# Varying a helical minibinder against a Corynebacterium DUF218 protein

The target is a DUF218 domain-containing protein from Corynebacterium, shown here as a sequence that may cover just one domain: MIRILLHAYRRRRRPSPADSLVILGTAQYDGTPSRQFAARLDHAVGLWEAGVAKHVYPLGGKLPGDRFTEAEVGKRYLVERGVPAEAVTPVPEGNDTQGSYAALVAGHEVGRVIIVTDPNHALRAEILARQAGMDAVASPTQTSPSHFPSAAWWRTLAHEVGGMVVVDVSRVLGEGPADRLEGLLRRLEAGLRPSRRARHDALTDR

The binding site is mostly helical, a stretch of leucines and valines with charged and aromatic residues nearby. Facing it are two helices of a 72-residue minibinder, which starts as: SAERTRQLRRARRQLRELLAIAEGLDRALIRYVRENGVPPEDREAVAQLGRTLRELMAVLRELIAEVNRRLA

Predicted complex (target, then binder):
């Protein structure tokens, strides 16, 4: 849990320029496509407009009942928003992230890659990309729901990281500084607790 | 000793990570308030959260400085 949250936070900044953007589909059946995929595509358009990459690979197969793959839908979406069609190559193969990466690497020379996905999946996406032999970093979505994770997300991050820091501060600086830090962290955690609706609404992306 | 130096460096790294998290949360709160406002019934709670964040950041910077002095 904590590794996932910290990784997503470290990747929130715009990445260094790369050769390719790779946009993960939501082809996993229970992952529910559409809104999440659109957020990833919008983020990819922003990275393209900033000149971060030279080519774009939307990934994802056919959803149950659909006539089109997510990759093909992704290409259309990107082209409609100003990405040149010749810069976009859909990769519709694979039933999961690993399979889509395998198809990508087998068919294309992608160079240094930025993986576009949501914050909750960014660490796993990087790990799987490296296992597939890619030089990759993730760039998680930055839209309104993705820019301001829920109060529960921030509370969990502060609680888990804070507990580890208090222990190490106690070891190297003593109990006084550690107790001060712990007291502030407990006050912060209480302030993020959804004990009142308005506080929850103020920090939640939904 | 080498063990103490490793402990100090680990603590400093963790303090820096927590400071970055606190700074990010502070910016997110400021942006949220600017874009959405604060209902009157929540005004005090949001102000207290902002005060706590600023106090935490100040303490974290102080502790990082202390660790740096011990590593020098």
């Amino acid at each position: 849990m904590i590794r996932i949250l910290l990784h997503a936070y470290r990747r929130r900044r715009r990445p260094s320029p790369a050769d390719s953007l790779v946009i993960l589909g939501t082809a996993q059946y229970d992952g529910t496509p559409s809104r999440q995929f659109a957020a990833r595509l919008d983020h990819a358009v922003g990275l393209w407009e900033a000149g971060v990459a030279k080519h774009v690979y939307p990934l994802g197969g056919k959803l149950p009942g659909d006539r089109f793959t997510e990759a093909e839908v992704g290409k259309r979406y990107l082209v409609e928003r100003g990405v040149p069609a010749e810069a976009v190559t859909p990769v519709p193969e694979g039933n999961d992230t690993q399979g889509s990466y395998a198809a990508l690497v087998a068919g294309h020379e992608v160079g240094r890659v930025i993986i576009v996905t949501d914050p909750n999946h960014a660490l796993r996406a990087e790990i799987l990309a490296r296992q597939a032999g890619m030089d990759a970093v993730a760039s998680p979505t930055q839209t309104s729901p993705s820019h301001f994770p829920s109060a529960a997300w921030w509370r969990t991050l502060a609680h888990e990281v804070g507990g580890m820091v208090v222990v190490d501060v106690s070891r190297v600086l003593g109990e006084g500084p550690a107790d001060r830090l712990e007291g502030l962290l407990r006050r912060l955690e209480a302030g993020l607790r959804p004990s009142r609706r308005a506080r929850h609404d103020a920090l939640t992306d939904r | 000793s080498a063990e103490r130096t490793r402990q100090l460096r680990r603590a400093r790294r963790q303090l820096r990570e927590l400071l970055a998290i606190a700074e990010g949360l502070d910016r997110a709160l400021i942006r949220y308030v600017r874009e959405n406002g604060v209902p009157p019934e929540d005004r005090e709670a949001v102000a207290q959260l902002g005060r706590t964040l600023r106090e935490l950041m100040a303490v974290l910077r102080e502790l990082i400085a202390e660790v740096n002095r011990r590593l020098a």

All structures and binding outcomes here come from computation, not from measurement. Each mutant is built on the best design so far, the current lead, and its changes carry forward only if it takes over.

## 1. Glu17→Gln, Asp42→Ile, Arg70→Tyr

Binder Glu17 forms a salt bridge with target Arg10, Asp42 grazes the target's tail, and Arg70 hydrogen-bonds to the backbone of target Val172. Do these replacements improve recognition?

No, predicted recognition worsens. The mutant cannot be placed reliably on the target, so contacts cannot tell us which change is responsible.

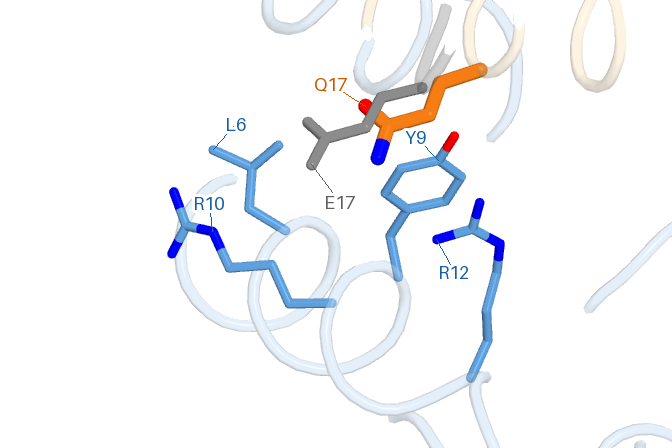
Glu17→Gln, with the old side chain gray, the new one orange, and target Leu6, Tyr9, Arg10 and Arg12 blue. Throughout, dashed lines are the polar contacts of just the one model drawn; the description keeps to bonds found in a majority of the models.

## 2. Gln14→Glu

Gln14, on the binder's first helix, hydrogen-bonds to target Asp168. Is the glutamate mutant a stronger or weaker binder?

Far stronger, by prediction, and it becomes the current lead. Glu14 rests against Asp168 without that hydrogen bond. Neighboring negative charges normally repel, so the contacts do not explain the gain.

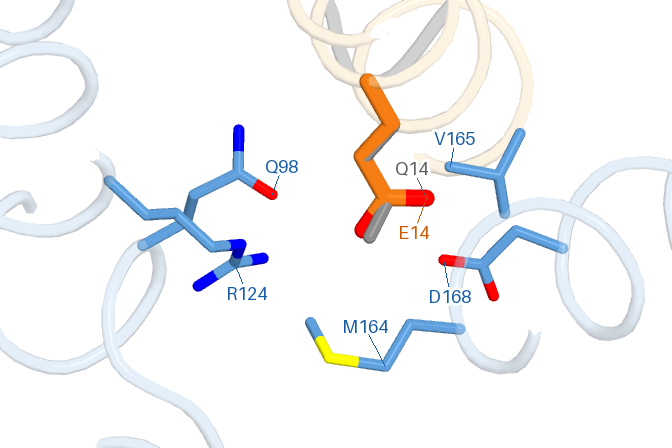
Gln14→Glu near target Met164, Val165 and Asp168, with the old binder overlaid on the new pose.

## 3. Ala11→Leu

One turn away, binder Ala11 also lies against target Asp168. Is a leucine worth having here?

Probably not; binding is predicted to fall. Leu11 reaches target Val169, Val172 and Leu173 as well, but binder Leu15, Leu18 and Leu63 each lose hydrophobic contact. The extra bulk may keep them from seating.

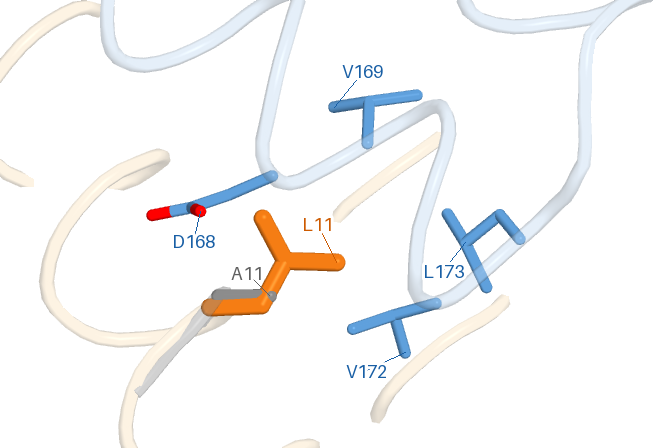
Ala11→Leu overlaid beside target Asp168, Val169, Val172 and Leu173.

## 4. Glu17→Asp, Val59→Tyr

In the current lead, Glu17 has no steady partner, while Val59 on the second helix touches target Leu184. Does this pair of changes improve recognition?

Yes, predicted recognition improves, and both carry forward. Asp17 only brushes the target. Tyr59 lies along target Arg180, Leu181 and Leu184 and hydrogen-bonds to the backbone of Pro177, plausibly outweighing binder Glu62's lost salt bridge to Arg180.

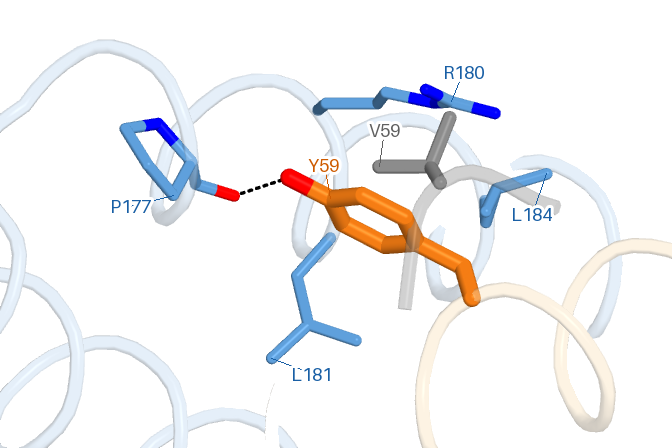
Val59→Tyr with target Pro177, Arg180, Leu181 and Leu184.

## 5. Tyr32→Phe, Glu66→Ser

Binder Tyr32 leans on target Phe148, and Glu66 on target Leu173. Is this mutant stronger or weaker than the current lead?

Neither; it is predicted to be about on par. Ser66 still meets Leu173, while Phe32 has no steady contact and binder Arg70 loses its hydrogen bond. Those lost interactions seem dispensable.

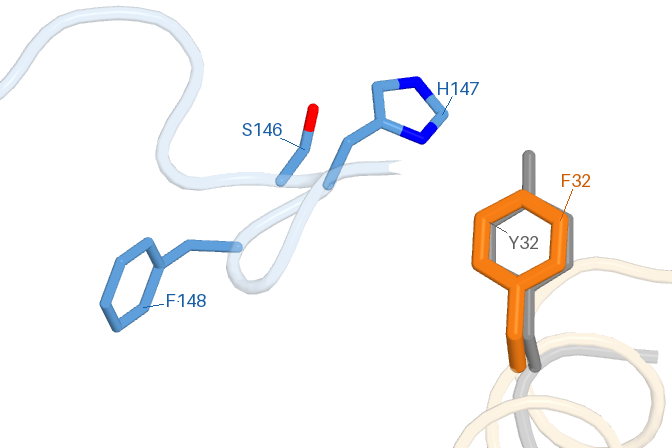
Tyr32→Phe beside target Ser146, His147 and Phe148.

## 6. Arg31→Glu, Arg43→Ala

Binder Arg31 skims target His147, and Arg43 has no regular partner. Is replacing both arginines worthwhile?

Not for binding; no change is expected. Glu31 gains a salt bridge with target Arg12, but water competes for such pairs, which may limit the benefit.

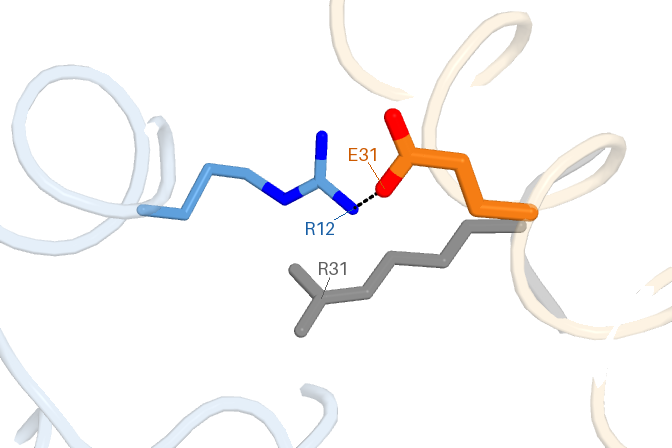
Arg31→Glu overlaid next to target Arg12.

## 7. Leu18→Glu, Glu35→Leu, Leu60→Ala

Binder Leu18 nestles against target Val161, Val165 and Leu185, whereas Glu35 and Leu60 hardly reach the target. Do these changes improve recognition?

No, modelled recognition worsens. Glu18 keeps the valine contacts and hydrogen-bonds to the backbone of target Gly162, but loses Leu185. A charge in this greasy patch is the likely cost, though the other changes may contribute.

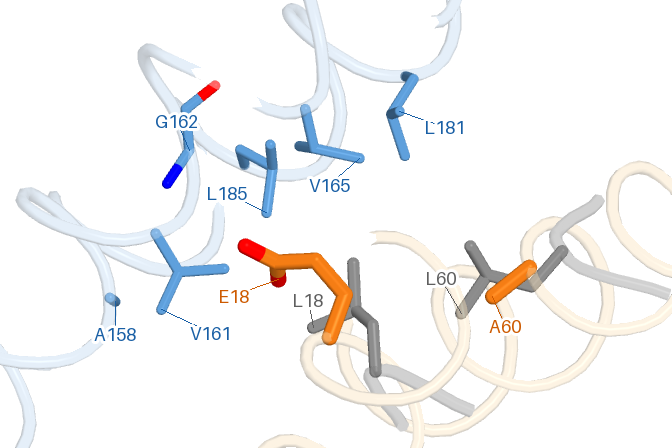
Leu18→Glu and Leu60→Ala with target Val161, Gly162, Val165, Leu181 and Leu185.

## 8. Ala11→Arg, Asp17→Trp

Binder Ala11 sits against target Asp168, and Asp17 brushes target Leu6 and Arg10. Is binding stronger or weaker with larger residues at both?

Far weaker, by prediction, and no dependable pose emerges. Crowding at position 11 would fit the earlier leucine result, but the tryptophan cannot be ruled out.

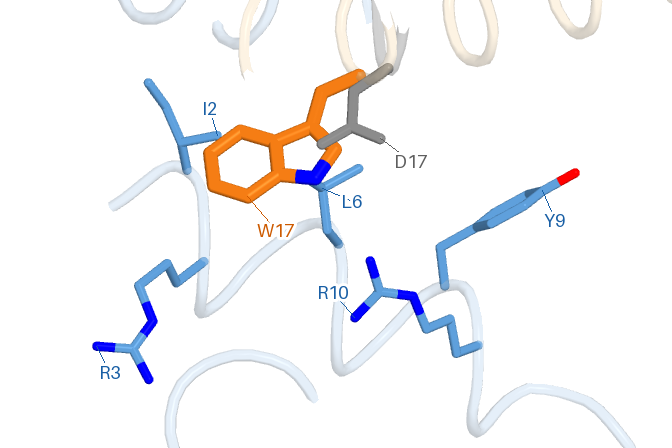
Asp17→Trp near target Ile2, Leu6, Tyr9 and Arg10.

## 9. Leu29→Glu, Leu53→Met, Arg70→Phe

Binder Leu29 grazes target Phe148, Leu53 touches target Leu188, and Arg70 engages target Val172 and Leu173. Are these swaps worth making?

Not for affinity, which is expected to hold level. Met53 keeps Leu188, and Phe70 keeps Leu173 without the hydrogen bond to Val172. Similar packing probably suffices.

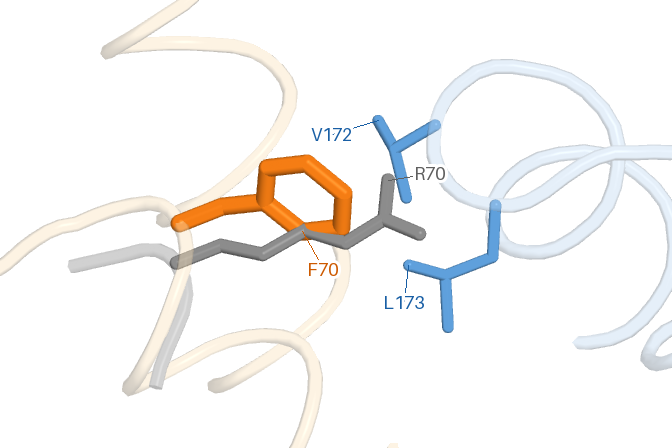
Arg70→Phe with target Val172 and Leu173.

## 10. Asp17→Glu, Ile21→Tyr, Glu55→Arg

Binder Asp17 sits at the interface's fringe, Ile21 contacts target Trp154 and Leu157, and Glu55 pairs with target Arg187. Does this combination improve recognition?

No, it is predicted to worsen. Tyr21 adds target Tyr9, Glu17 has no steady contact, and Arg55 loses the salt bridge. The charge reversal or the bulky ring could be responsible.

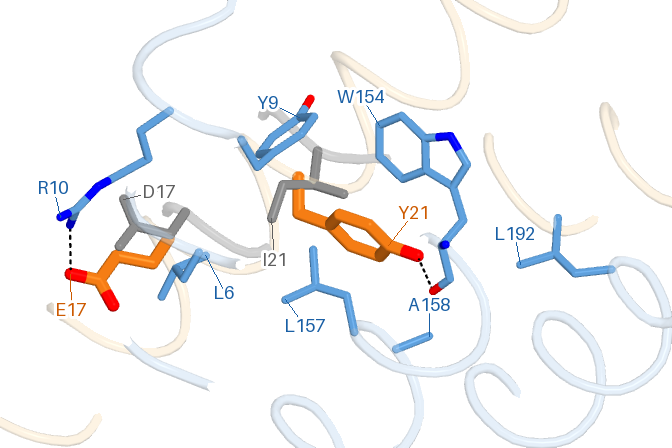
Ile21→Tyr and Asp17→Glu with target Tyr9, Arg10, Trp154 and Leu157.

## 11. Asp17→Glu, Arg31→Glu

Binder Asp17 lightly touches target Leu6 and Arg10, as Arg31 does target His147. Is the double glutamate mutant stronger or weaker?

Neither; computed binding is about the same, and neither glutamate makes firm contact. Since restoring Glu17 appears harmless, Tyr59 probably accounts for mutant 4's gain.

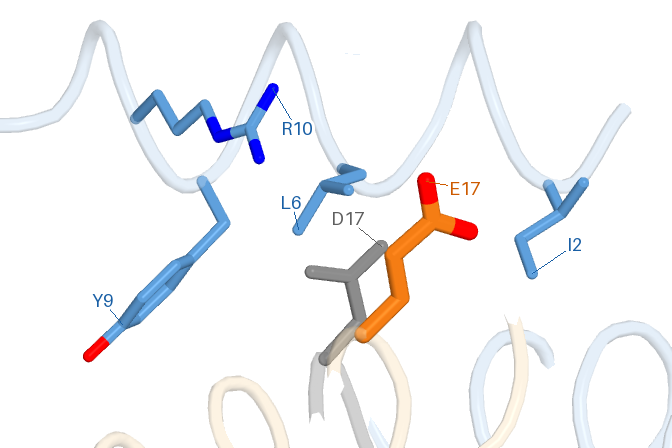
Asp17→Glu near target Ile2, Leu6, Tyr9 and Arg10.

## 12. Ile21→Val, Glu35→Met

Binder Ile21 rests on target Trp154 and Leu157, while Glu35 skims target His147. Is there anything to gain from these changes?

Not in predicted binding, which stays level. Val21 keeps only Leu157, and Met35 finds no steady partner. A smaller branched side chain seems adequate at 21.

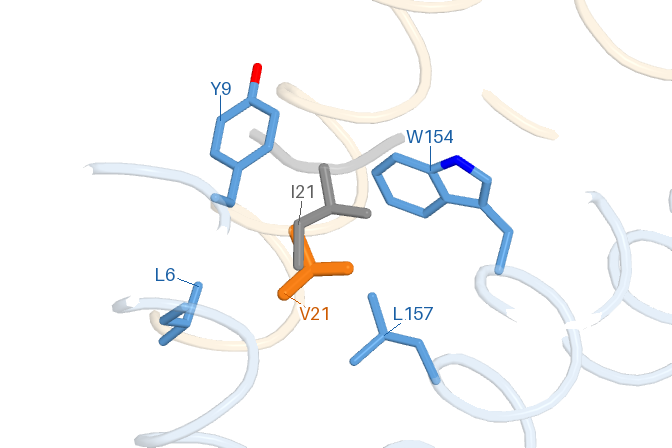
Ile21→Val with target Leu6, Tyr9, Trp154 and Leu157.

## 13. Arg10→Phe, Ala20→Leu

The binder's own Arg10 forms a salt bridge with target Asp168, and Ala20 just reaches target Tyr9. Do these hydrophobic replacements improve recognition?

No; predicted recognition is essentially unaffected. Leu20 stays peripheral, while Phe10 lies against Asp168 and binder Glu14 picks up target Val165. That packing may offset the lost salt bridge.

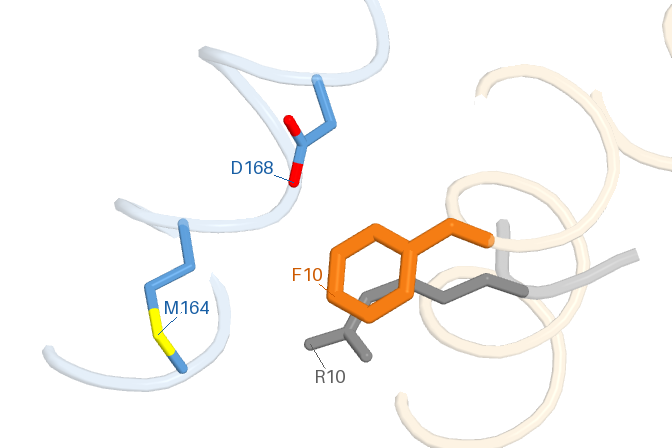
Binder Arg10→Phe beside target Met164 and Asp168.

## 14. Leu56→Arg

Leu56, midway along the binder's second helix, contacts target Leu185. Does arginine make a stronger or weaker binder?

Much weaker, the prediction says. There is no trustworthy pose to inspect, but forcing a charge among the target's leucines is the likely problem.

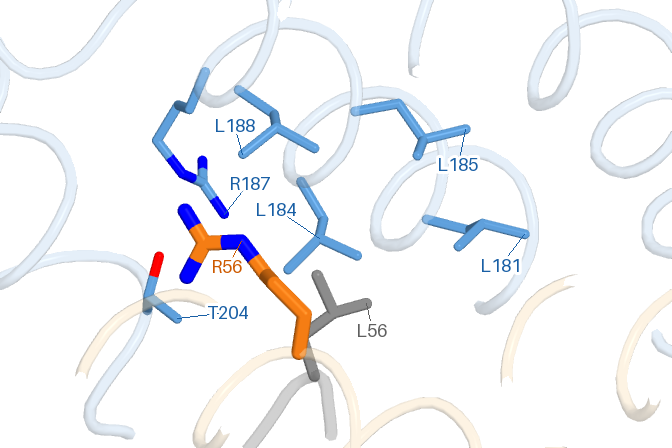
Leu56→Arg with target Leu181, Leu184, Leu185 and Leu188.

## 15. Ala28→Glu, Thr52→Asp

Binder Ala28 touches target Phe148, while Thr52 hydrogen-bonds to target Arg187 and meets its neighbor Leu188. Are two more acids worth adding?

Not for binding; little difference is expected. Glu28 forms salt bridges with target Arg12 and Arg13, as Asp52 does with Arg187. Lost packing on target Leu188 and Gly191 may cancel any benefit.

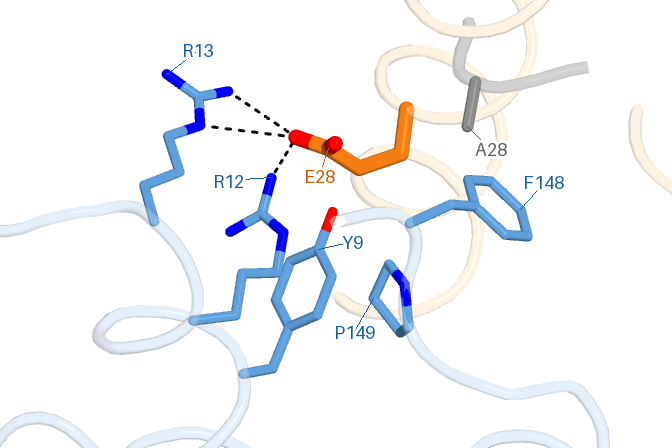
Ala28→Glu with target Arg12, Arg13 and Phe148.

## 16. Glu14→Asp, Asp17→Met, Leu53→Ile

Binder Glu14 lies against target Asp168, Asp17 brushes target Leu6 and Arg10, and Leu53 contacts target Leu188. Do these changes improve recognition?

Yes, predicted recognition improves, making this the current lead. Asp14 meets target Met164 while staying near Asp168, Met17 reaches target Val161, and Ile53 nearly loses Leu188. Binder Ala11 and Leu18 also gain contact. The first helix may seat more closely, though no single change can take the credit.

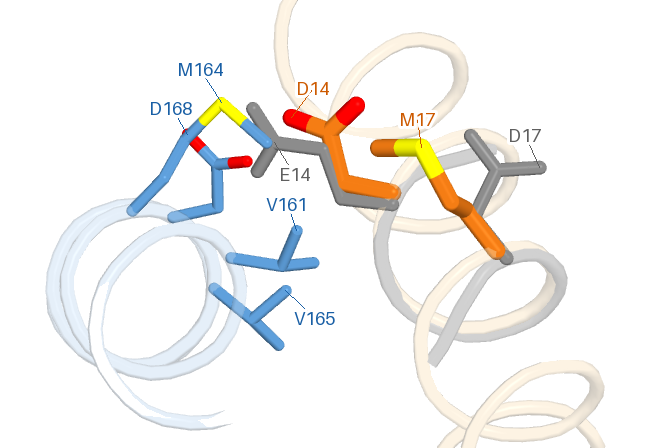
Glu14→Asp and Asp17→Met overlaid beside target Val161, Met164, Val165 and Asp168.

## 17. Leu8→Phe, Gly37→Ser, Leu56→Tyr

Binder Leu8 touches target Val172, loop residue Gly37 grazes target Gln142, and Leu56 rests on target Leu184 and Leu185. Is this mutant stronger or weaker?

Weaker, by prediction. Phe8 keeps Val172 and Tyr56 adds target Leu181 and Leu188, while binder Arg70 loses its hydrogen bond. The contacts offer no clear explanation, though the larger rings may strain the fit.

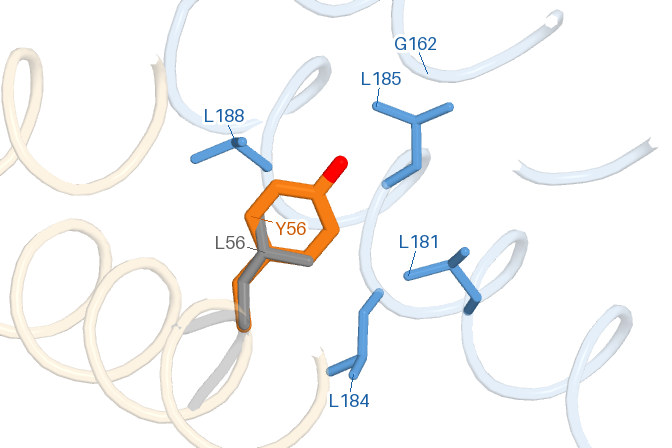
Leu56→Tyr overlaid among target Leu181, Leu184, Leu185 and Leu188.

## 18. Pro39→Asp

Pro39, in the binder's loop, has no lasting contact with the target. Is aspartate worth a place here?

Not for binding; no real shift is predicted. Asp39 also lacks a partner, which probably explains why it matters so little.

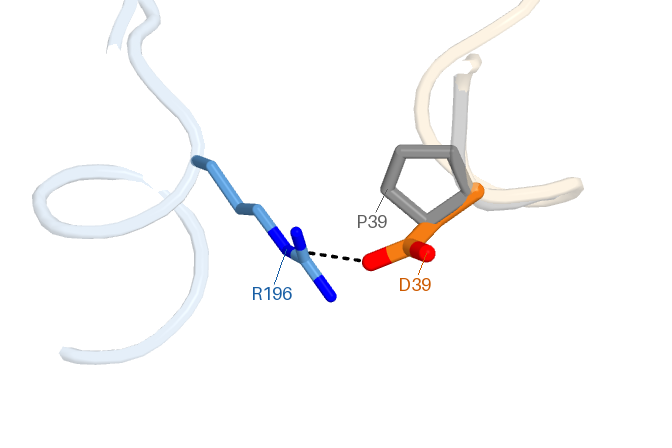
Pro39→Asp overlaid, with target Arg196.

## What this target wants from a binder

The best design overall is mutant 16, predicted to bind far better than the start. It carries Gln14→Asp, Glu17→Met, Leu53→Ile and Val59→Tyr: SAERTRQLRRARRDLRMLLAIAEGLDRALIRYVRENGVPPEDREAVAQLGRTIRELMAYLRELIAEVNRRLA

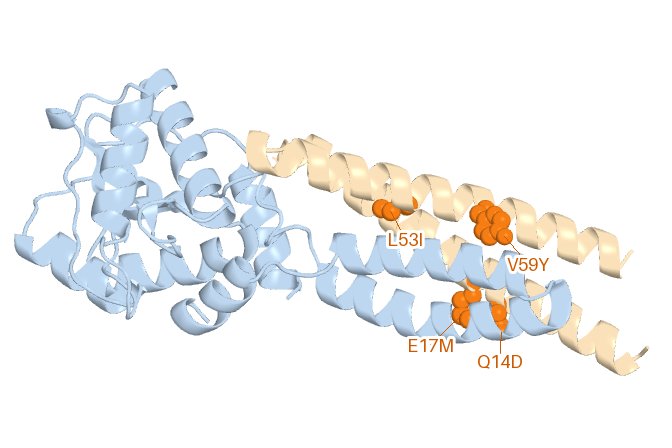
The final complex, with the target pale blue, the binder pale orange, and side chains that differ from the start as orange spheres.

The predictions favor a hydrophobic face spanning both binder helices. On the first, Leu15, Met17, Leu18 and Ile21 cover the target from Trp154 to Val169, with valine tolerated at 21. Position 11 does best as a small alanine, and position 14 favors an acid, despite nearby target Asp168.

On the second helix, they favor leucine at 56 against target Leu184 and Leu185, and probably tyrosine at 59, which combines packing with a backbone hydrogen bond. Keeping Glu55 opposite target Arg187 also looks prudent.

They argue against bulk at binder position 11 and charge at 56, and less certainly against charge at 18 or large rings at 21 and 56. Extra salt bridges around the rim bring no predicted gain, so the fit of the central face deserves attention first.